# A minibinder against a Coprococcus DUF1934 domain-containing protein

The binder covered a largely hydrophobic stretch of strands, edged by loops and polar side chains, on a DUF1934 domain-containing protein from Coprococcus. At the start, the 74-residue minibinder met this surface with helix 2, helix 3 and the loop between them.

Target sequence: MVKNVTVTVVGEQRTSREENNVEPIELVTRGSLHEKDGVFYLKYDEYYEDLEKPARNLLKFDKLGLDLTKKGEVSAAMSFRSGETREAFYSTPVGMMNISILTEGYQLVETEKGLGLVVVYVMDYGNECVSFNVLRITVE

Starting binder: MSRPELKEEITERINGLLAEIRKLAPEEDYERYYYMFIVLYNMFGDNLLMAVYADMLQELLEELRRMKARGEIR

Predicted starting complex, target first:
């Protein structure tokens, strides 16, 4: 069963764990949600004034983790499983970015109005530069 | 670099790099490089991805400058 939903995506990124006053990045858009055998499939497009084509997102998730694929002028593939380090790949006009992602926490909950997920993760560029991230997605 | 750059610093660095690249690269390629910066800035809002992209642009600019020095581009 496919449902039309409102998708809210909020991302916070810190350069240290104790950094304060981080400005979140927020996106609110429409999408579609499909569930099969306890697995959720969420699709939404991101439209930006300066971009010729939207970015198309496919999120496949359950209570154990999230796989995120982005396609458009930028192609990205990310996988999140609590306690695991996985590689993220971003295709760019100047080459491939390969970034290590350690998932420190992942939670999927049923909310009163729909679904919520939170991913806490660390991105690492080949050993010297890291960021500490929280991704929150609400589907209503 | 021993500390993370602020988003404003990364943005300034990318814009500077793109301006120099535009002098040496075909316009179509410059447009794709600039578009990628806009994508990263708006979609991910991610200092880390933008910082990586800035480093990649720096390497591209250095290669373009070497090509010019060798007479392979104008």
């Amino acid at each position: 069963m496919v449902k039309n939903v409102t998708v809210t995506v909020v991302g916070e990124q810190r350069t240290s764990r104790e950094e304060n006053n981080v400005e979140p990045i927020e996106l609110v858009t429409r999408g579609s949600l499909h569930e099969k055998d306890g697995v959720f499939y969420l699709k939404y497009d991101e439209y930006y004034e300066d971009l010729e084509k939207p970015a198309r997102n496919l999120l496949k998730f359950d209570k154990l983790g999230l796989d995120l694929t982005k396609k458009g002028e930028v192609s990205a593939a990310m996988s999140f499983r609590s306690g695991e380090t996985r590689e993220a790949f971003y295709s760019t006009p100047v080459g491939m970015m390969n970034i290590s992602i350690l998932t420190e926490g992942y939670q999927l909950v049923e909310t009163e109005k729909g679904l919520g997920l939170v991913v806490v993760y660390v991105m690492d560029y080949g050993n010297e530069c890291v960021s500490f991230n929280v991704l929150r997605i609400t589907v209503e | 670099m021993s500390r993370p750059e602020l988003k404003e610093e990364i943005t300034e660095r990318i814009n500077g790099l793109l301006a120099e690249i535009r002098k040496l690269a075909p316009e179509e390629d410059y447009e794709r490089y600039y578009y990628m910066f806009i994508v990263l800035y708006n979609m991910f809002g991610d200092n880390l991805l933008m910082a990586v992209y800035a480093d990649m642009l720096q390497e591209l600019l250095e290669e373009l400058r070497r090509m010019k020095a060798r007479g392979e581009i104008r």

All structures, and all verdicts on whether binding rose, fell or held, were computed rather than measured.

## The two helices and their connecting loop

The predicted outcome of M36A, in helix 2, was a large improvement in target engagement. The binder's methionine had lain against target Val74, Thr92 and Pro93, whereas alanine touched only Pro93. The pose shifted, and binder Arg32 gained a salt bridge to target Glu73. Removing bulk probably let the helix settle more favorably. This design became the running best.

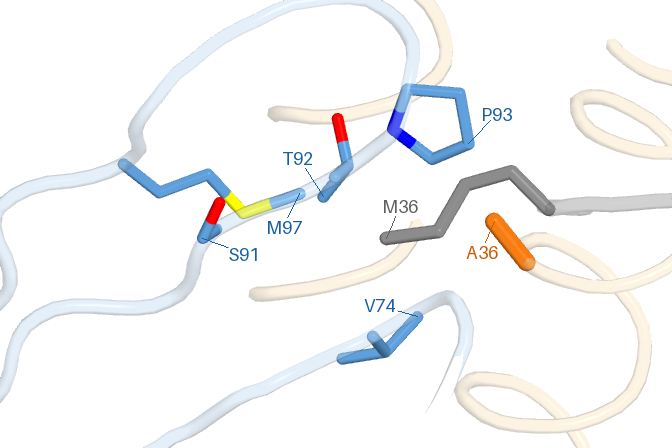
M36A near target Val74, Thr92 and Pro93, with the old side chain gray, the new one orange and target residues blue. Each close-up shows one of several predicted models, with close polar atoms joined by dashes; a bond that most other predictions lack is treated as absent in the text.

For L49W with Y53I, in helix 3, predicted binding fell far below the running best. Tryptophan left target Tyr90 and hydrogen-bonded to Ser131, while isoleucine lost the tyrosine's contacts with target Thr92, Val94 and Met97. The pose moved, and either crowding or lost packing could have been responsible.

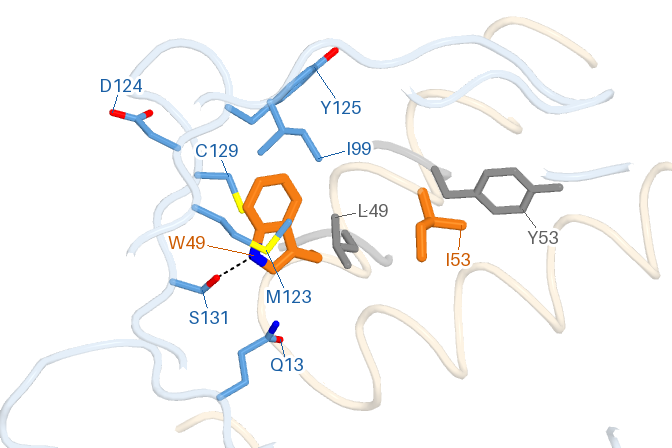
L49W and Y53I near target Ile99, Met123 and Ser131, with the old binder laid onto the new pose.

Relative to the running best, F44W made the modelled interaction neither stronger nor weaker. This loop residue kept target Leu68, Met78 and Leu135 and added Val9 and Gly11. The site seemed to accept a larger ring without rewarding it, and phenylalanine stayed.

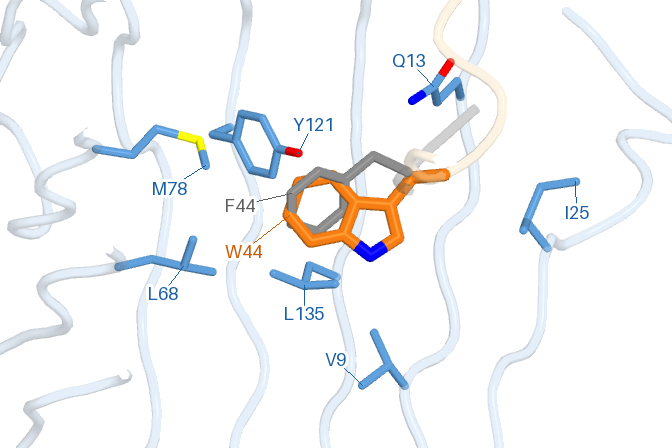
F44W among target Val9, Leu68, Met78 and Leu135.

The computed result of L49F was a large loss. Phenylalanine met the same target residues as leucine: Tyr90, Ile99 and Met123. Elsewhere, binder Tyr35 lost target Lys53. The contacts explained little, though a rigid ring may have fitted this hydrophobic site less well than a branched chain.

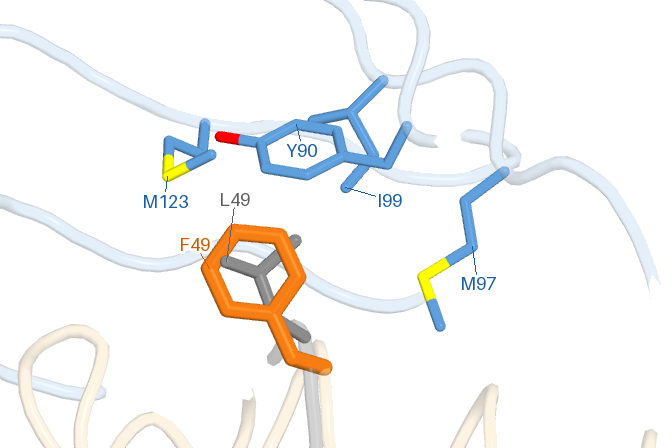
L49F beside target Tyr90, Ile99 and Met123.

## Along helix 2

With N42W, binding was predicted to weaken sharply. Like asparagine, tryptophan touched only target Tyr48, while binder Ile38 lost that ring and binder Tyr35 lost target Lys53. The added bulk apparently disturbed its neighbors without finding a new partner.

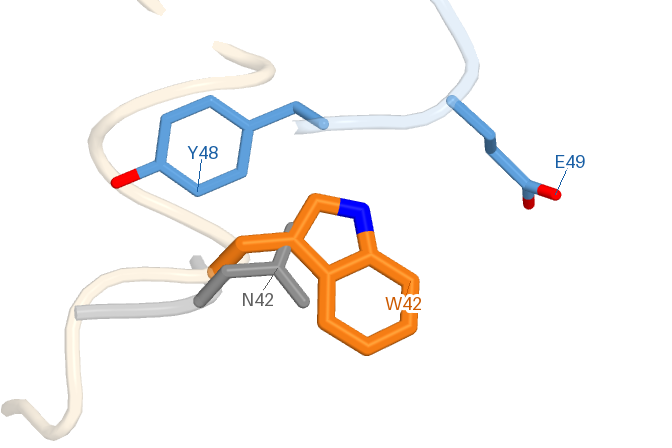
N42W next to target Tyr48 and Glu49.

Compared with the running best, N42D made the predicted interaction weaker. Aspartate still lay against target Tyr48, but binder Tyr35 again lost target Lys53. Since aspartate is about the size of asparagine, its charge may have been unwelcome near this acidic stretch of the target.

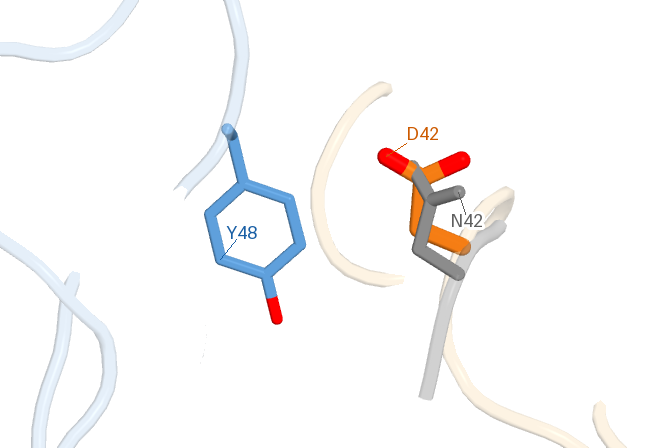
N42D beside target Tyr48.

The expected effect of Y35R on engagement was essentially no change. Tyrosine had hydrogen-bonded to the target backbone at Lys53, Pro54 and Ala55. In a shifted pose, arginine gave up those bonds and formed a salt bridge with target Glu73, while binder Arg32 lost its own. The trade appeared even and was not kept.

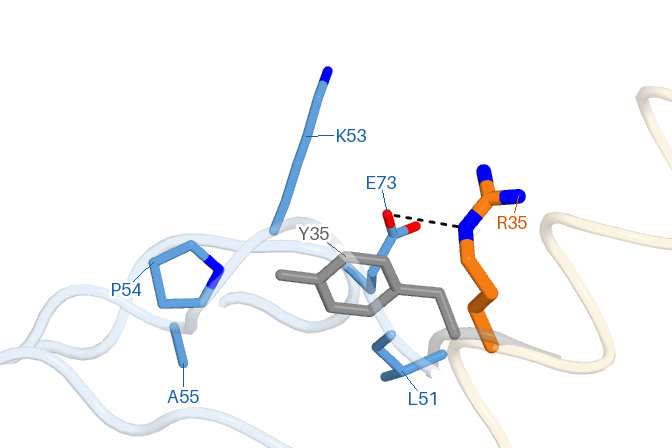
Y35R with target Leu51, Lys53 and Glu73.

For L40I, the binding prediction was unchanged. Both isomers rested on target Val74, so moving the side chain's branch seemed to matter little. Leucine remained.

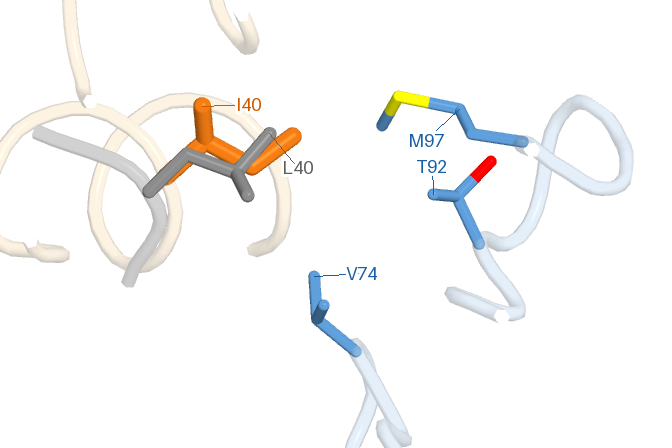
L40I near target Val74, Thr92 and Met97.

## Across the target's strands and flanking loops

Relative to the running best, Y35R with L49P made the modelled interaction far weaker. Arginine again paired with target Glu73 in a shifted pose, but proline exchanged target Tyr90, Ile99 and Met123 for Cys129. Because Y35R alone had been neutral, proline was the likely cause: it has little reach and lacks the backbone amide hydrogen used in helical bonding.

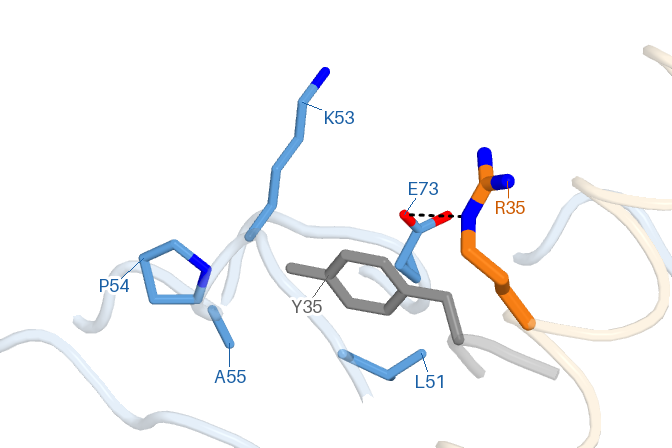
Y35R near target Leu51, Ala55 and Glu73.

The predicted outcome of M43V with L48F was a large loss. In the loop, valine kept target Lys70 and added Glu46, Tyr48 and Ala55. In helix 3, phenylalanine retained most of leucine's partners and gained a backbone hydrogen bond to target Gln13, while binder Tyr35 lost target Lys53. These contacts did not explain so large a drop or single out either substitution.

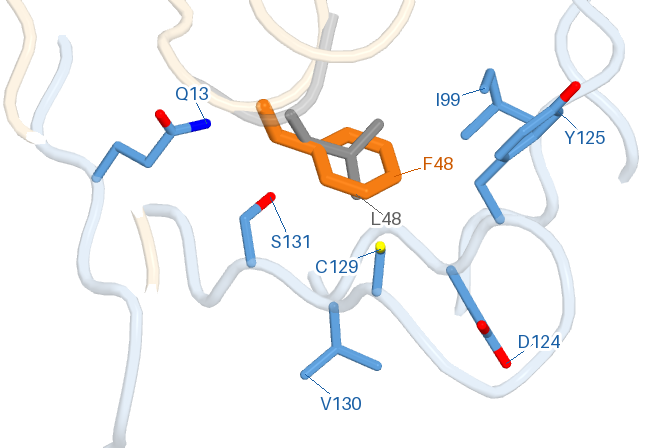
L48F among target Gln13, Ile99, Tyr125 and Val130.

For D46S, early in helix 3, predicted binding improved. Aspartate had only grazed target Gln13, whereas serine hydrogen-bonded to it through both backbone and side chain. A small, uncharged residue probably let the backbone approach the glutamine's amide. D46S joined M36A in the running best.

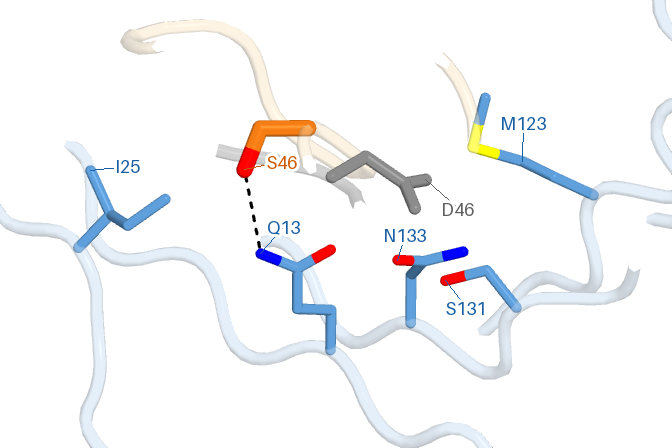
D46S near target Gln13, Ser131 and Asn133.

Against this running best, V52I left the computed interaction about as strong. Isoleucine kept target Met97 and Tyr125 and reached Ile99, but binder Leu48 lost target Ile99 and Val130. Packing along helix 3 seemed merely redistributed, and valine stayed.

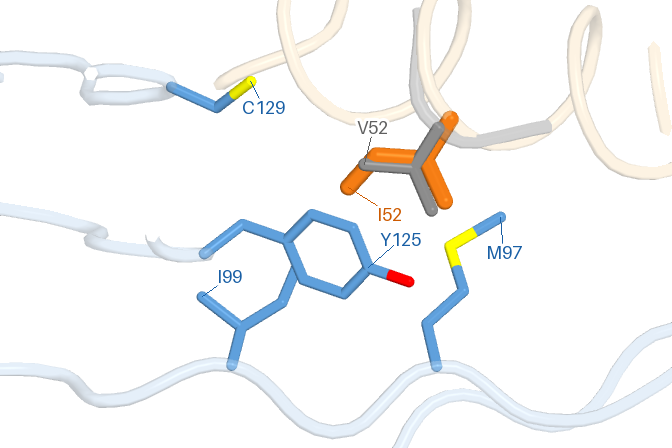
V52I beside target Met97, Ile99 and Tyr125.

The modelled consequence of A36D was a large loss of engagement. Aspartate traded target Pro93 for Val74 and Thr92, and binder Leu40 lost its contact with target Val74. Burying a carboxylate without a countercharge is costly, which plausibly compounded the extra size.

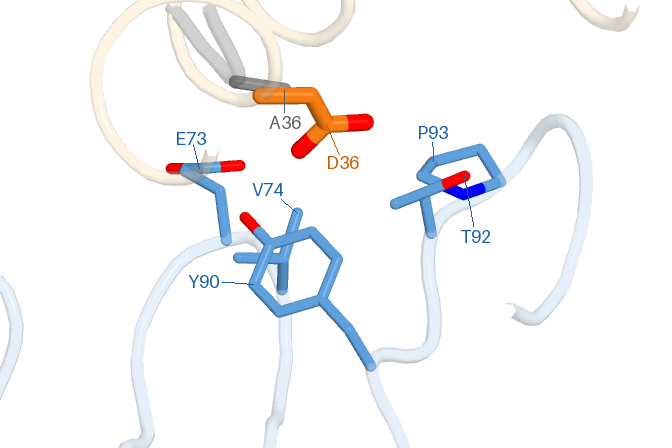
A36D among target Val74, Thr92 and Pro93.

With S46G, predicted binding held level. Glycine lost the side-chain hydrogen bond to target Gln13 but preserved the backbone one, and binder Arg32 regained its salt bridge to target Glu73. The hydroxyl thus looked dispensable, suggesting that serine's advantage lay in being small and neutral. Serine was retained.

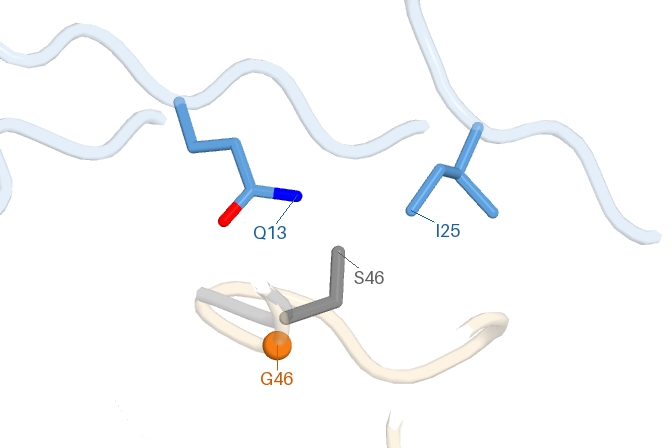
S46G with target Gln13 and Ile25.

## The binder's amino terminus and helical face

Relative to the running best, R3S with Y35R made the predicted interaction stronger. Binder Arg3, in helix 1, had lacked a stable target partner, but serine hydrogen-bonded to target Glu19 and the backbone of Gln13 and Thr15. Binder Pro4 settled against target Val22 and Glu23, and binder Arg35 formed its salt bridge with target Glu73. The earlier neutrality of Y35R pointed toward R3S, although that test preceded D46S and R3S was never tried alone. Both substitutions were carried forward.

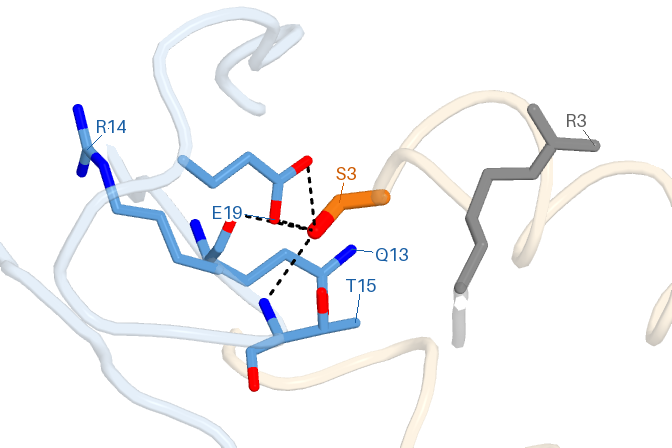
R3S near target Gln13, Thr15 and Glu19, with the old binder laid onto the new pose.

The computed outcome of Y41T was no real change. Tyrosine and threonine each only brushed target Ile25, suggesting that this helix 2 position contributed little. Tyrosine stayed.

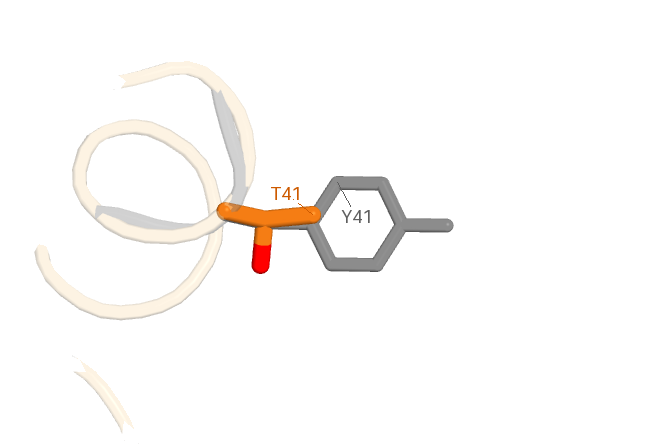
Y41T, with no target residue close enough to be drawn.

For P4A with V39E, expected binding matched the running best. Alanine lost proline's contacts with target Val22 and Glu23. In helix 2, glutamate gave up valine's packing against target Val74 but hydrogen-bonded to the backbone of Glu73 and Val74. The effects may have cancelled or both been small, and neither substitution was kept.

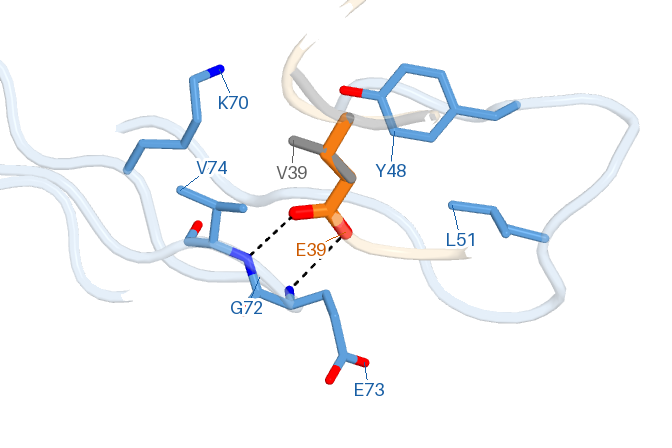
V39E beside target Tyr48, Glu73 and Val74.

Compared with the running best, A36W with S46L made the modelled interaction much weaker. Tryptophan spread from target Pro93 onto Ser91 and Thr92, while leucine lost serine's hydrogen bonds to target Gln13. Binder Ser3 and Pro4 also shed contacts. Both substitutions put bulk where small residues had done well, so either could have caused the loss.

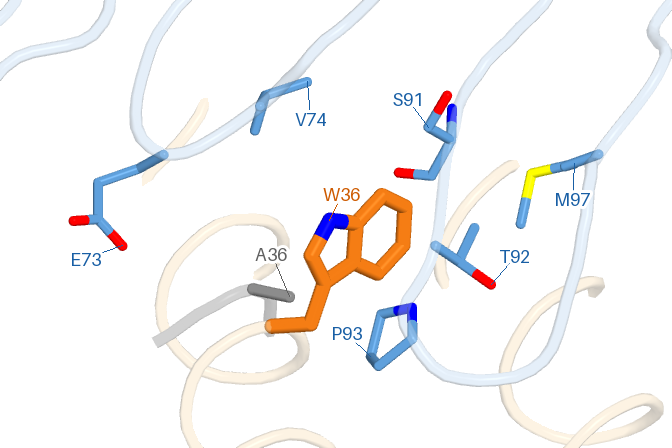
A36W against target Ser91, Thr92 and Pro93.

## The whole interface

The best design overall carried R3S, Y35R, M36A and D46S. It was predicted to bind far better than the start, and its interface was modelled with confidence.

Final binder: MSSPELKEEITERINGLLAEIRKLAPEEDYERYYRAFIVLYNMFGSNLLMAVYADMLQELLEELRRMKARGEIR

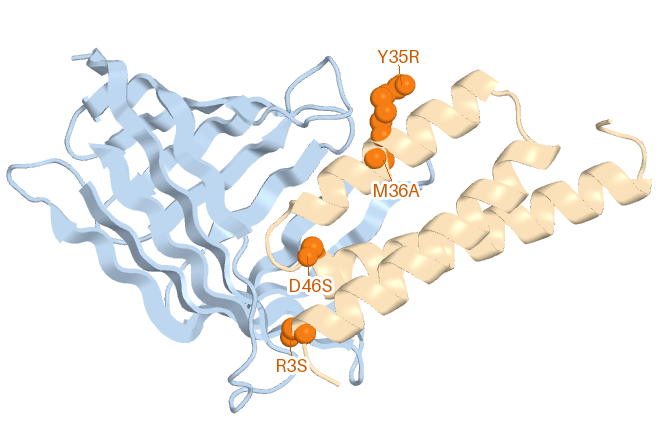
The final complex, with the target pale blue, the binder pale orange and side chains that differ from the start as orange spheres.

The predictions favored a hydrophobic center, with binder Leu48 and Leu49 on the target strands around Tyr90, Ile99 and Met123, an aromatic residue at binder position 44, and binder Val52, Tyr53 and Met56 over the patch around target Val94 and Met97. They also favored small side chains at two binder positions: alanine at 36, against target Pro93, and serine or glycine at 46, where the backbone bonded to target Gln13.

At the edges, the preferred binder had Asn42 against target Tyr48, and Ser3 near target Glu19 together with Arg35 at target Glu73. Binder positions 40, 41 and 52 tolerated the substitutions tried. The predictions argued against bulk or negative charge at binder positions 36 and 42, aspartate at 46, and aromatic rings or proline at 49. Y53I, M43V, L48F and S46L remained suspect, having appeared only in pairs that fared poorly.